# Designing a minibinder against ribosome-binding factor A

A phenylalanine sits in a loop of bacterial ribosome-binding factor A, just ahead of a beta strand. Those features and the neighbouring helices form the site for an 86-residue minibinder.

Target sequence: MSKRSEKIAETIHETVSSLLSRGLNDPRIGFVTIIAVELNEDLTLAKIFYTVIGDDNVKKNTDAGLNSAKGHIRKELGRVLTMRHIPEILFKFDKSQEYGNRIDSILREIGTVRDGDDTENNH

Starting binder: SKEEEKLFEFLKKLFKAAKEKKRILTVYVNQEDKKGEQVPFSLLVEKNSKEKLKKRAEKFIKENDTEEFKEIVTIVKIILKAVEEL

Here is the predicted structure of the unmutated complex.
């Protein structure tokens, strides 16, 4: 990735983070970590890699909420980037993170499900 | 709790990896208030100093120290512990 594309990717990441803090107001978006943004060489597509702390329903809802926010994100990027054409946004769940299978018990303890099945939650 | 310790260890690993690779990492969580409005919290790790991250988490905890927001405050306290390990 070139230095220009790295700078743009950093700006995209910061914009997404700022919007999550103050502007999206979408209850479908759960406990999310944005791990990386990768911009292709011709600057037309930004892949935003994320993980979700939650079960499959939380993952599905978060994916829907993030994808519905693409237009809002691109609009804000138009305000902050000096590019003629703003990249398309693609949210990619990071399958390289194995933590997703281990966090179901965390959701049960935080109060989403109370039925006890606690035998498989250690490393 | 055991589940809280697992979340703490996971966040610690993510924060350490982000710092080692010098890559920005966003952590985001929210809770809905009684009126249906979202109460969000997020941090931008590696872009901000440890002190700034701590202050932001501590401020959120103090400002939302009510029974209504106990769940998100518990999560933010775990995030703060992970920040303190940076």
């Amino acid at each position: 990735m070139s230095k220009r594309s790295e700078k743009i990717a950093e700006t995209i990441h910061e914009t997404v983070s700022s919007l999550l803090s103050r502007g999206l107001n979408d209850p479908r978006i759960g406990f999310v970590t944005i791990i990386a943004v990768e911009l292709n060489e011709d600057l037309t597509l930004a892949k935003i890699f994320y993980t979700v702390i939650g079960d499959d329903n939380v993952k599905k809802n978060t994916d829907a909420g993030l994808n519905s926010a693409k237009g809002h994100i691109r609009k804000e990027l138009g305000r902050v980037l000096t590019m003629r054409h703003i990249p398309e946004i693609l949210f990619k769940f990071d399958k390289s993170q194995e933590y997703g299978n281990r966090i179901d018990s965390i959701l049960r303890e935080i109060g989403t499900v109370r039925d006890g099945d606690d035998t498989e939650n250690n490393h | 709790s055991k589940e809280e310790e697992k979340l703490f260890e996971f966040l610690k690993k993510l924060f350490k990896a982000a710092k080692e690779k010098k890559r920005i990492l966003t952590v985001y969580v929210n809770q809905e208030d009684k009126k249906g409005e979202q109460v969000p919290f997020s941090l931008l790790v590696e872009k901000n100093s440890k002190e700034k991250l701590k202050k932001r988490a501590e401020k959120f905890i103090k400002e939302n120290d009510t029974e209504e927001f106990k769940e998100i405050v518990t999560i933010v306290k775990i995030i703060l512990k992970a920040v303190e390990e940076l």

The binder's first strand pairs with the target's backbone at V32 and I34, while its helices reach the target's loop phenylalanine, F31. All structures and binding effects here are computed, not measured. Each variant carries one binder mutation and is compared with the parent sequence, the best design up to that point.

1. How does L14->Q affect binding? Prediction: binding is severely impaired. In the binder's first helix, L14 rests against target T33. With glutamine, the model finds no convincing complex, suggesting that this parent depends on a nonpolar contact here.

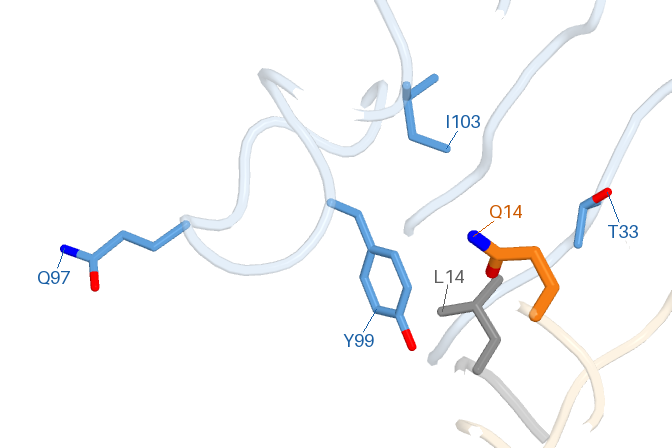
L14->Q near target T33, Q97 and Y99, with the old side chain gray, the new one orange and target residues blue. In every panel, a dashed line is a polar contact in that particular model; some don't hold up in repeat predictions, and the text doesn't count them.

2. Before F10->A goes on an order sheet, does it hurt binding? Prediction: yes, badly. F10, in the same helix, lies against target I53 and Y99. Alanine yields no reliable binding mode, probably because a methyl group cannot cover the hydrophobic surface that the ring does.

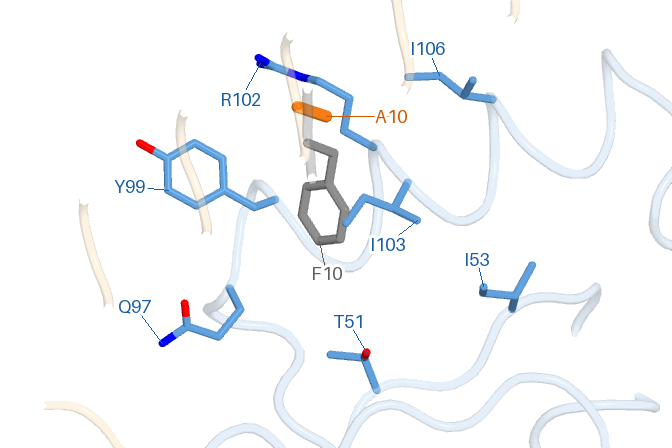
F10->A with target I53, Q97 and Y99.

3. What does L44->Q do to the interaction? Prediction: nothing notable. From the binder's second strand, L44 only grazes target H13, E14 and S17. Glutamine hydrogen-bonds to S17, and binder N30 gains a backbone bond to target G30, while binder V27 loses target F31. The changes may offset one another, and L44 stays.

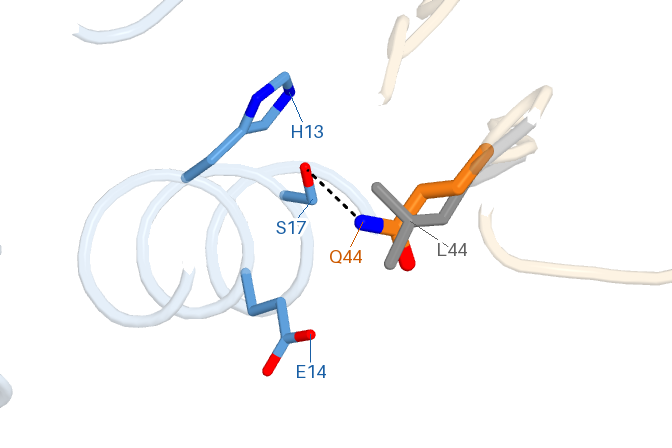
L44->Q with target H13, E14 and S17.

4. What is Y28->M likely to do to binding? Prediction: diminish it sharply. Y28, on the binder's first strand, nestles against target L20, I29 and V32 and pairs with the V32 backbone. Methionine gives no dependable complex. It is hydrophobic too, but its flexible chain may be a poor substitute for a flat ring.

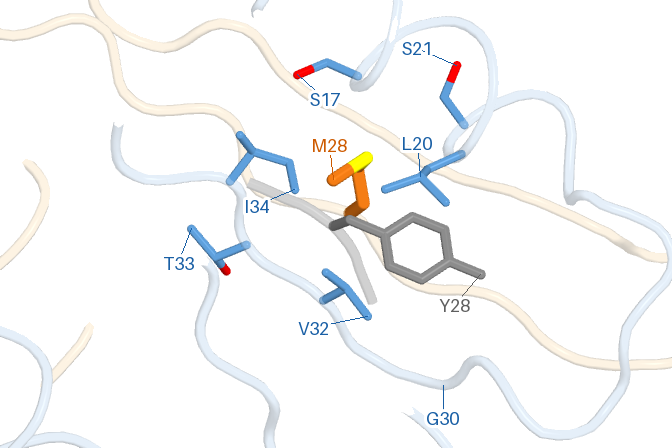
Y28->M with target L20, G30 and V32.

5. Is I75->V a good or bad idea for binding? Prediction: neither, as binding holds steady. Both side chains reach target F31 from the binder's third helix, so the extra carbon appears dispensable. The parent keeps I75.

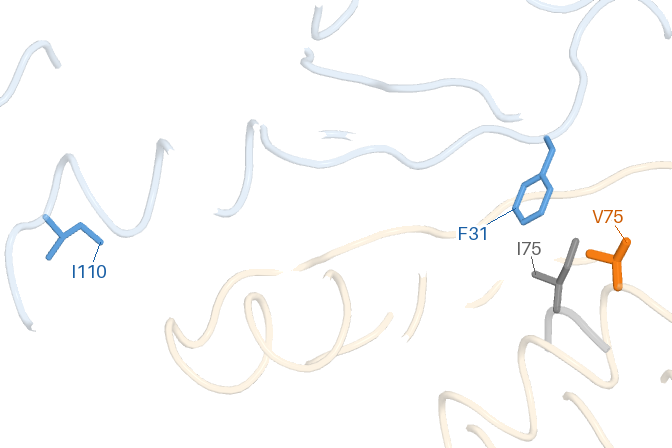
I75->V with target F31 and I110.

6. What is the binding outcome of L25->F? Prediction: much weaker binding. L25, on the first strand, contacts target T33 and I35. Phenylalanine touches I35 and I106 instead, and the binder shifts. Binder E20 reaches target I110 and binder K21 forms a salt bridge with target E109, but F10 and L14 lose their hold on target I53 and T33. The ring seems too bulky for the original arrangement.

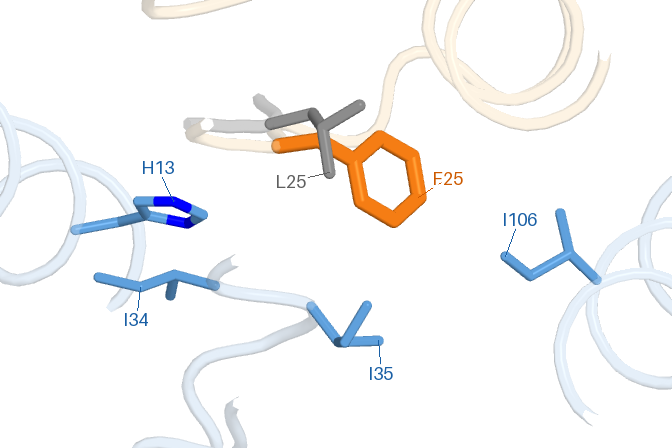
L25->F with target I35 and I106, the old binder overlaid on the new pose.

7. Would V27->T cost any binding? Prediction: yes, binding suffers. This first-strand valine contacts target F31. Threonine hydrogen-bonds to target T33 instead, and binder I24 gains a backbone bond to target H13. A hydroxyl must shed water to enter an interface, and the new bonds may not repay that cost.

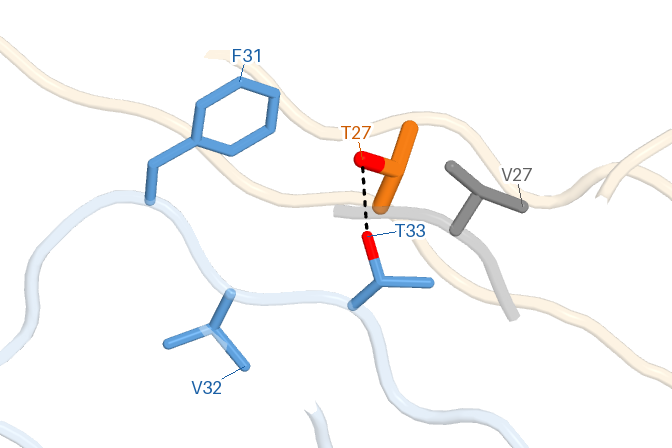
V27->T with target F31, V32 and T33.

8. How does the interaction respond to K6->I? Prediction: it tightens. In the first helix, lysine merely brushes target Y99 and I106. Isoleucine settles against I106 as the binder shifts, although binder V27 loses target F31. A branched nonpolar side chain plausibly suits this hydrophobic patch better than a charged one. The variant becomes the parent sequence.

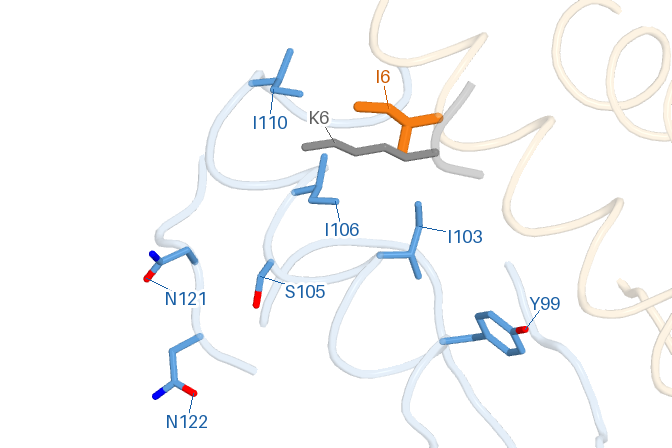
K6->I with target Y99, I103 and I106.

9. What should we expect from T26->H? Prediction: a steep loss of binding. T26, on the first strand, hydrogen-bonds to target H13 and S17, touches S17 and I34, and pairs with the I34 backbone. Histidine leaves no credible pose. Its ring probably crowds a spot suited to a small, strand-favoring residue with a hydroxyl.

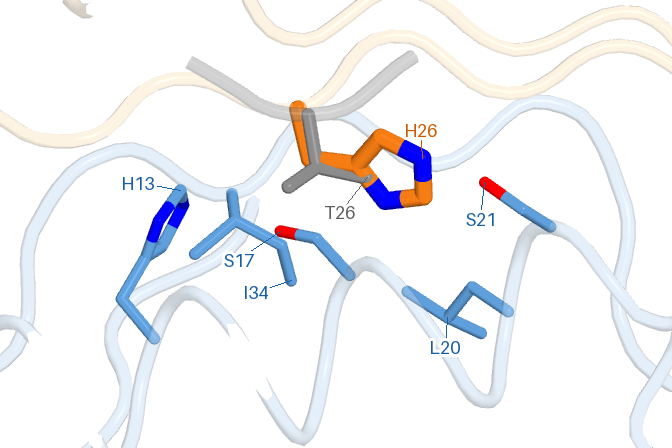
T26->H with target H13, S17 and I34.

10. Good move or bad move, Y28->W? Prediction: bad, with a large drop in binding. Tyrosine here contacts target L20 and I29 and pairs with the V32 backbone, whereas tryptophan produces no trustworthy complex. Aromatic character alone is evidently insufficient, and the larger ring system may not fit.

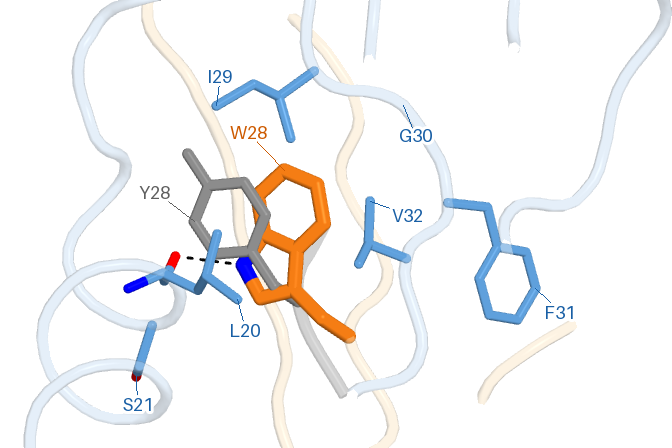
Y28->W with target L20, I29 and V32.

11. How does binding fare with L25->V? Prediction: it is impaired. Leucine sits against target T33 and I35, but the shorter valine only skims H13, I34 and I35. Binder V27 regains target F31 without rescuing the variant. Alongside the phenylalanine result, this suggests that leucine's size and shape matter.

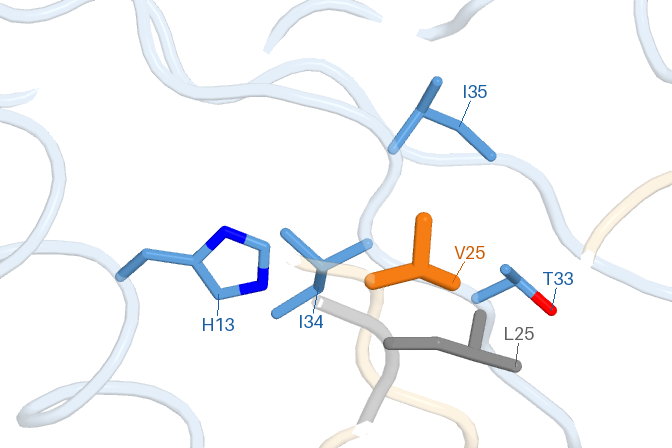
L25->V with target H13, T33, I34 and I35.

12. Before ordering Q31->H, should we expect it to hurt? Prediction: yes, binding suffers greatly. Neither side chain at this first-strand position makes lasting contact with the target. Elsewhere, binder R23 loses target A36, and binder E3 meets target I106 while nearing the like-charged E109. These changes do not readily explain so large a loss.

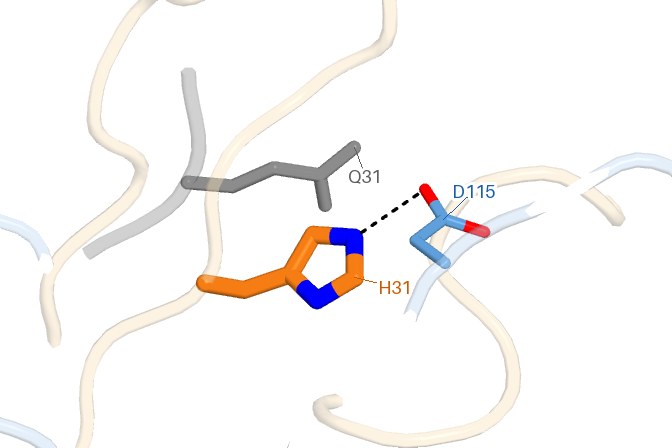
Q31->H with target D115.

13. What does I24->L do to the interaction? Prediction: it strengthens it. From the loop before the first strand, both isomers contact target E10 and H13. Binder K47 loses its salt bridge to target E10, and the E3 and R23 changes seen with Q31->H recur, so they are unlikely to explain either result. The contacts leave the gain unexplained, though leucine may sit more comfortably in the loop. This is the new parent sequence.

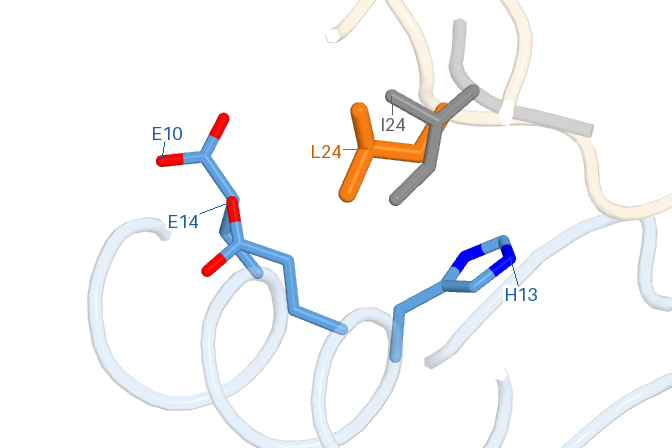
I24->L with target E10, H13 and E14.

14. What is Y28->N likely to do? Prediction: greatly diminish binding. Tyrosine covers target L20, I29 and V32, and with asparagine no convincing complex forms. A short polar amide presumably leaves that hydrophobic surface unfilled.

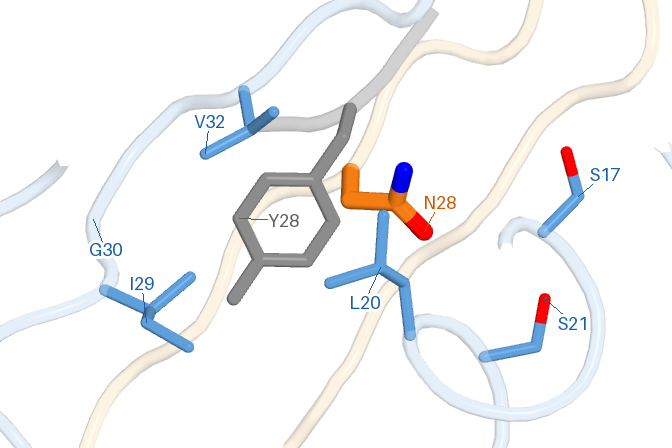
Y28->N with target L20, I29 and V32.

15. Is L7->F a good or bad idea? Prediction: bad, as affinity drops. In this parent, L7 reaches target F31 and I106 from the first helix. Phenylalanine keeps no stable contact, although binder L25 picks up target T33. The rigid ring may be unable to occupy leucine's space.

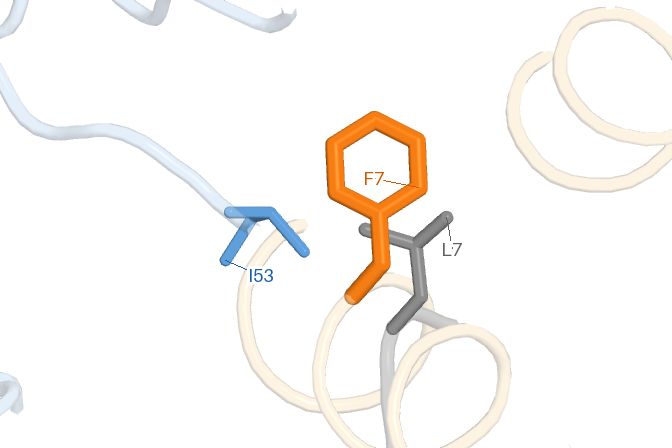
L7->F with target I53, the old binder overlaid on the new pose.

16. What is the effect of S42->T on binding? Prediction: improved binding. Both residues touch target S21 from the second strand, so no new contact accounts for the gain. Threonine favors beta structure and adds a methyl group, which might steady the strand or make the fit snugger. The mutation joins the parent sequence.

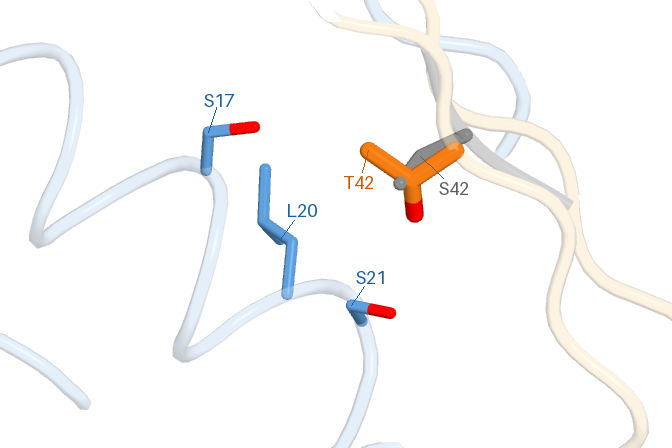
S42->T with target S17, L20 and S21.

17. With T42 in place, does Y28->N hurt binding? Prediction: yes, severely. Tyrosine now contacts target L20, I29 and G30 while still pairing with the V32 backbone. Asparagine again gives no reliable pose, suggesting that the need for tyrosine persists in this parent.

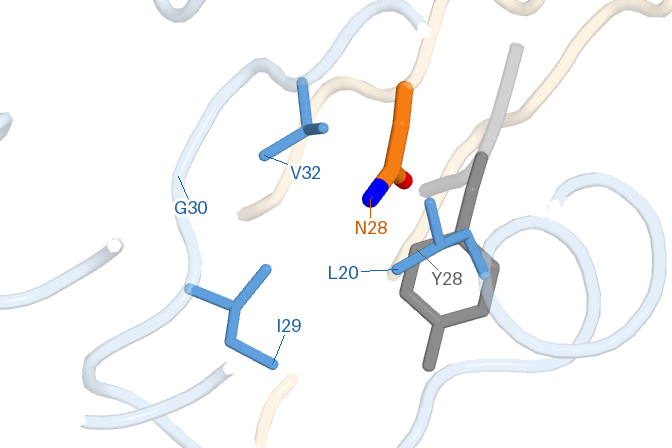
Y28->N with target L20, I29, G30 and V32.

18. What does F10->E do to the interaction? Prediction: it loosens it. F10 now spans target I53, Q97, Y99 and G100, and glutamate holds on to none of them. Binder I6 also loses target I103, while binder V27 regains target F31. As with alanine, losing the broad nonpolar ring is the likely cause.

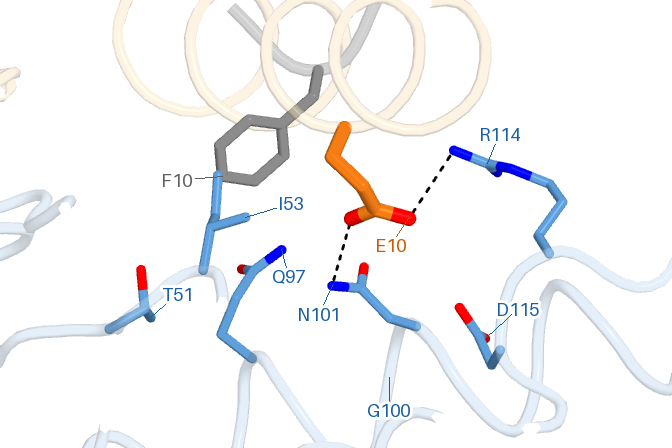
F10->E with target I53, Q97 and G100.

19. What is L14->Q likely to do in the current parent? Prediction: essentially nothing. Leucine contacts target T33 and Q97. Glutamine keeps the T33 contact and hydrogen-bonds to target T33 and T51, which may offset the lost nonpolar surface. The same mutation was very damaging in the starting binder, so its effect appears to depend on the surrounding sequence. L14 is retained.

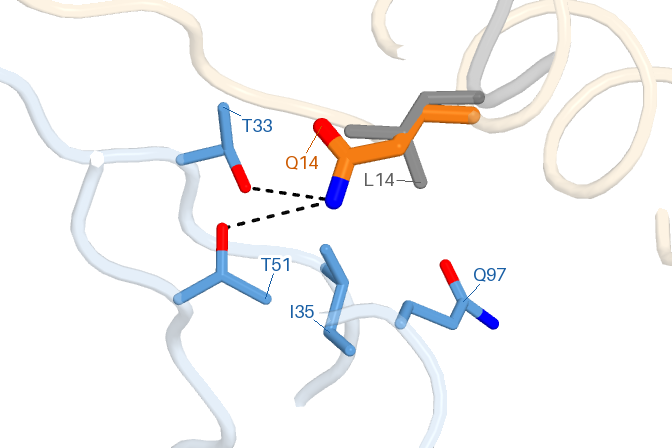
L14->Q with target T33, T51 and Q97.

The best design overall carries K6->I/I24->L/S42->T. It is predicted to bind far better than the starting binder, with a confidently modelled interface.

Final binder: SKEEEILFEFLKKLFKAAKEKKRLLTVYVNQEDKKGEQVPFTLLVEKNSKEKLKKRAEKFIKENDTEEFKEIVTIVKIILKAVEEL

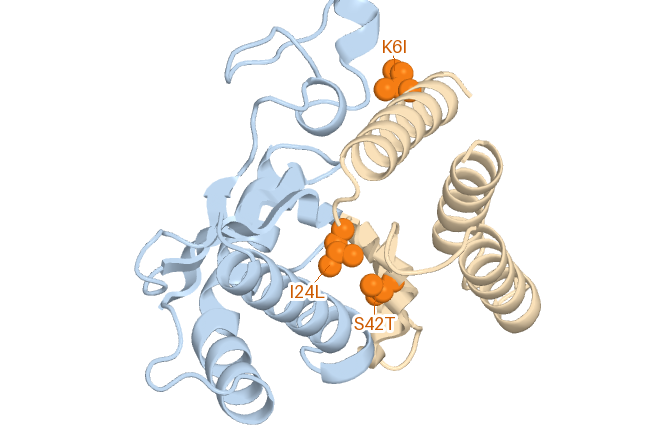
The final complex, with the target pale blue, the binder pale orange and the side chains of K6->I/I24->L/S42->T as orange spheres.

What does this target want? The predictions favor a binder strand paired with target V32 and I34, carrying closely fitted side chains. Binder position 28 prefers tyrosine against target L20 and I29 over methionine, tryptophan or asparagine. Position 26 suits a small threonine beside target H13 and S17, position 25 a leucine against target I35, and position 27 valine over threonine.

On the binder's first helix, the predictions favor nonpolar coverage: I6 at target I103, L7 at target F31 and I53, and F10 across target I53, Q97, Y99 and G100. They also favor binder L24 beside target E10, H13 and E14, and binder T42 against target S21. Positions 44 and 75 tolerate the substitutions tried, while position 14 accepts glutamine only in the later parent.

The changes predicted to weaken binding, and so best avoided, include bulky rings at binder positions 7, 25 and 26, a shorter side chain at 25, alanine or glutamate at 10 and, for unclear reasons, histidine at 31. None of the favored mutations adds a hydrogen bond or salt bridge, which suggests that fit matters more here than extra polar contacts.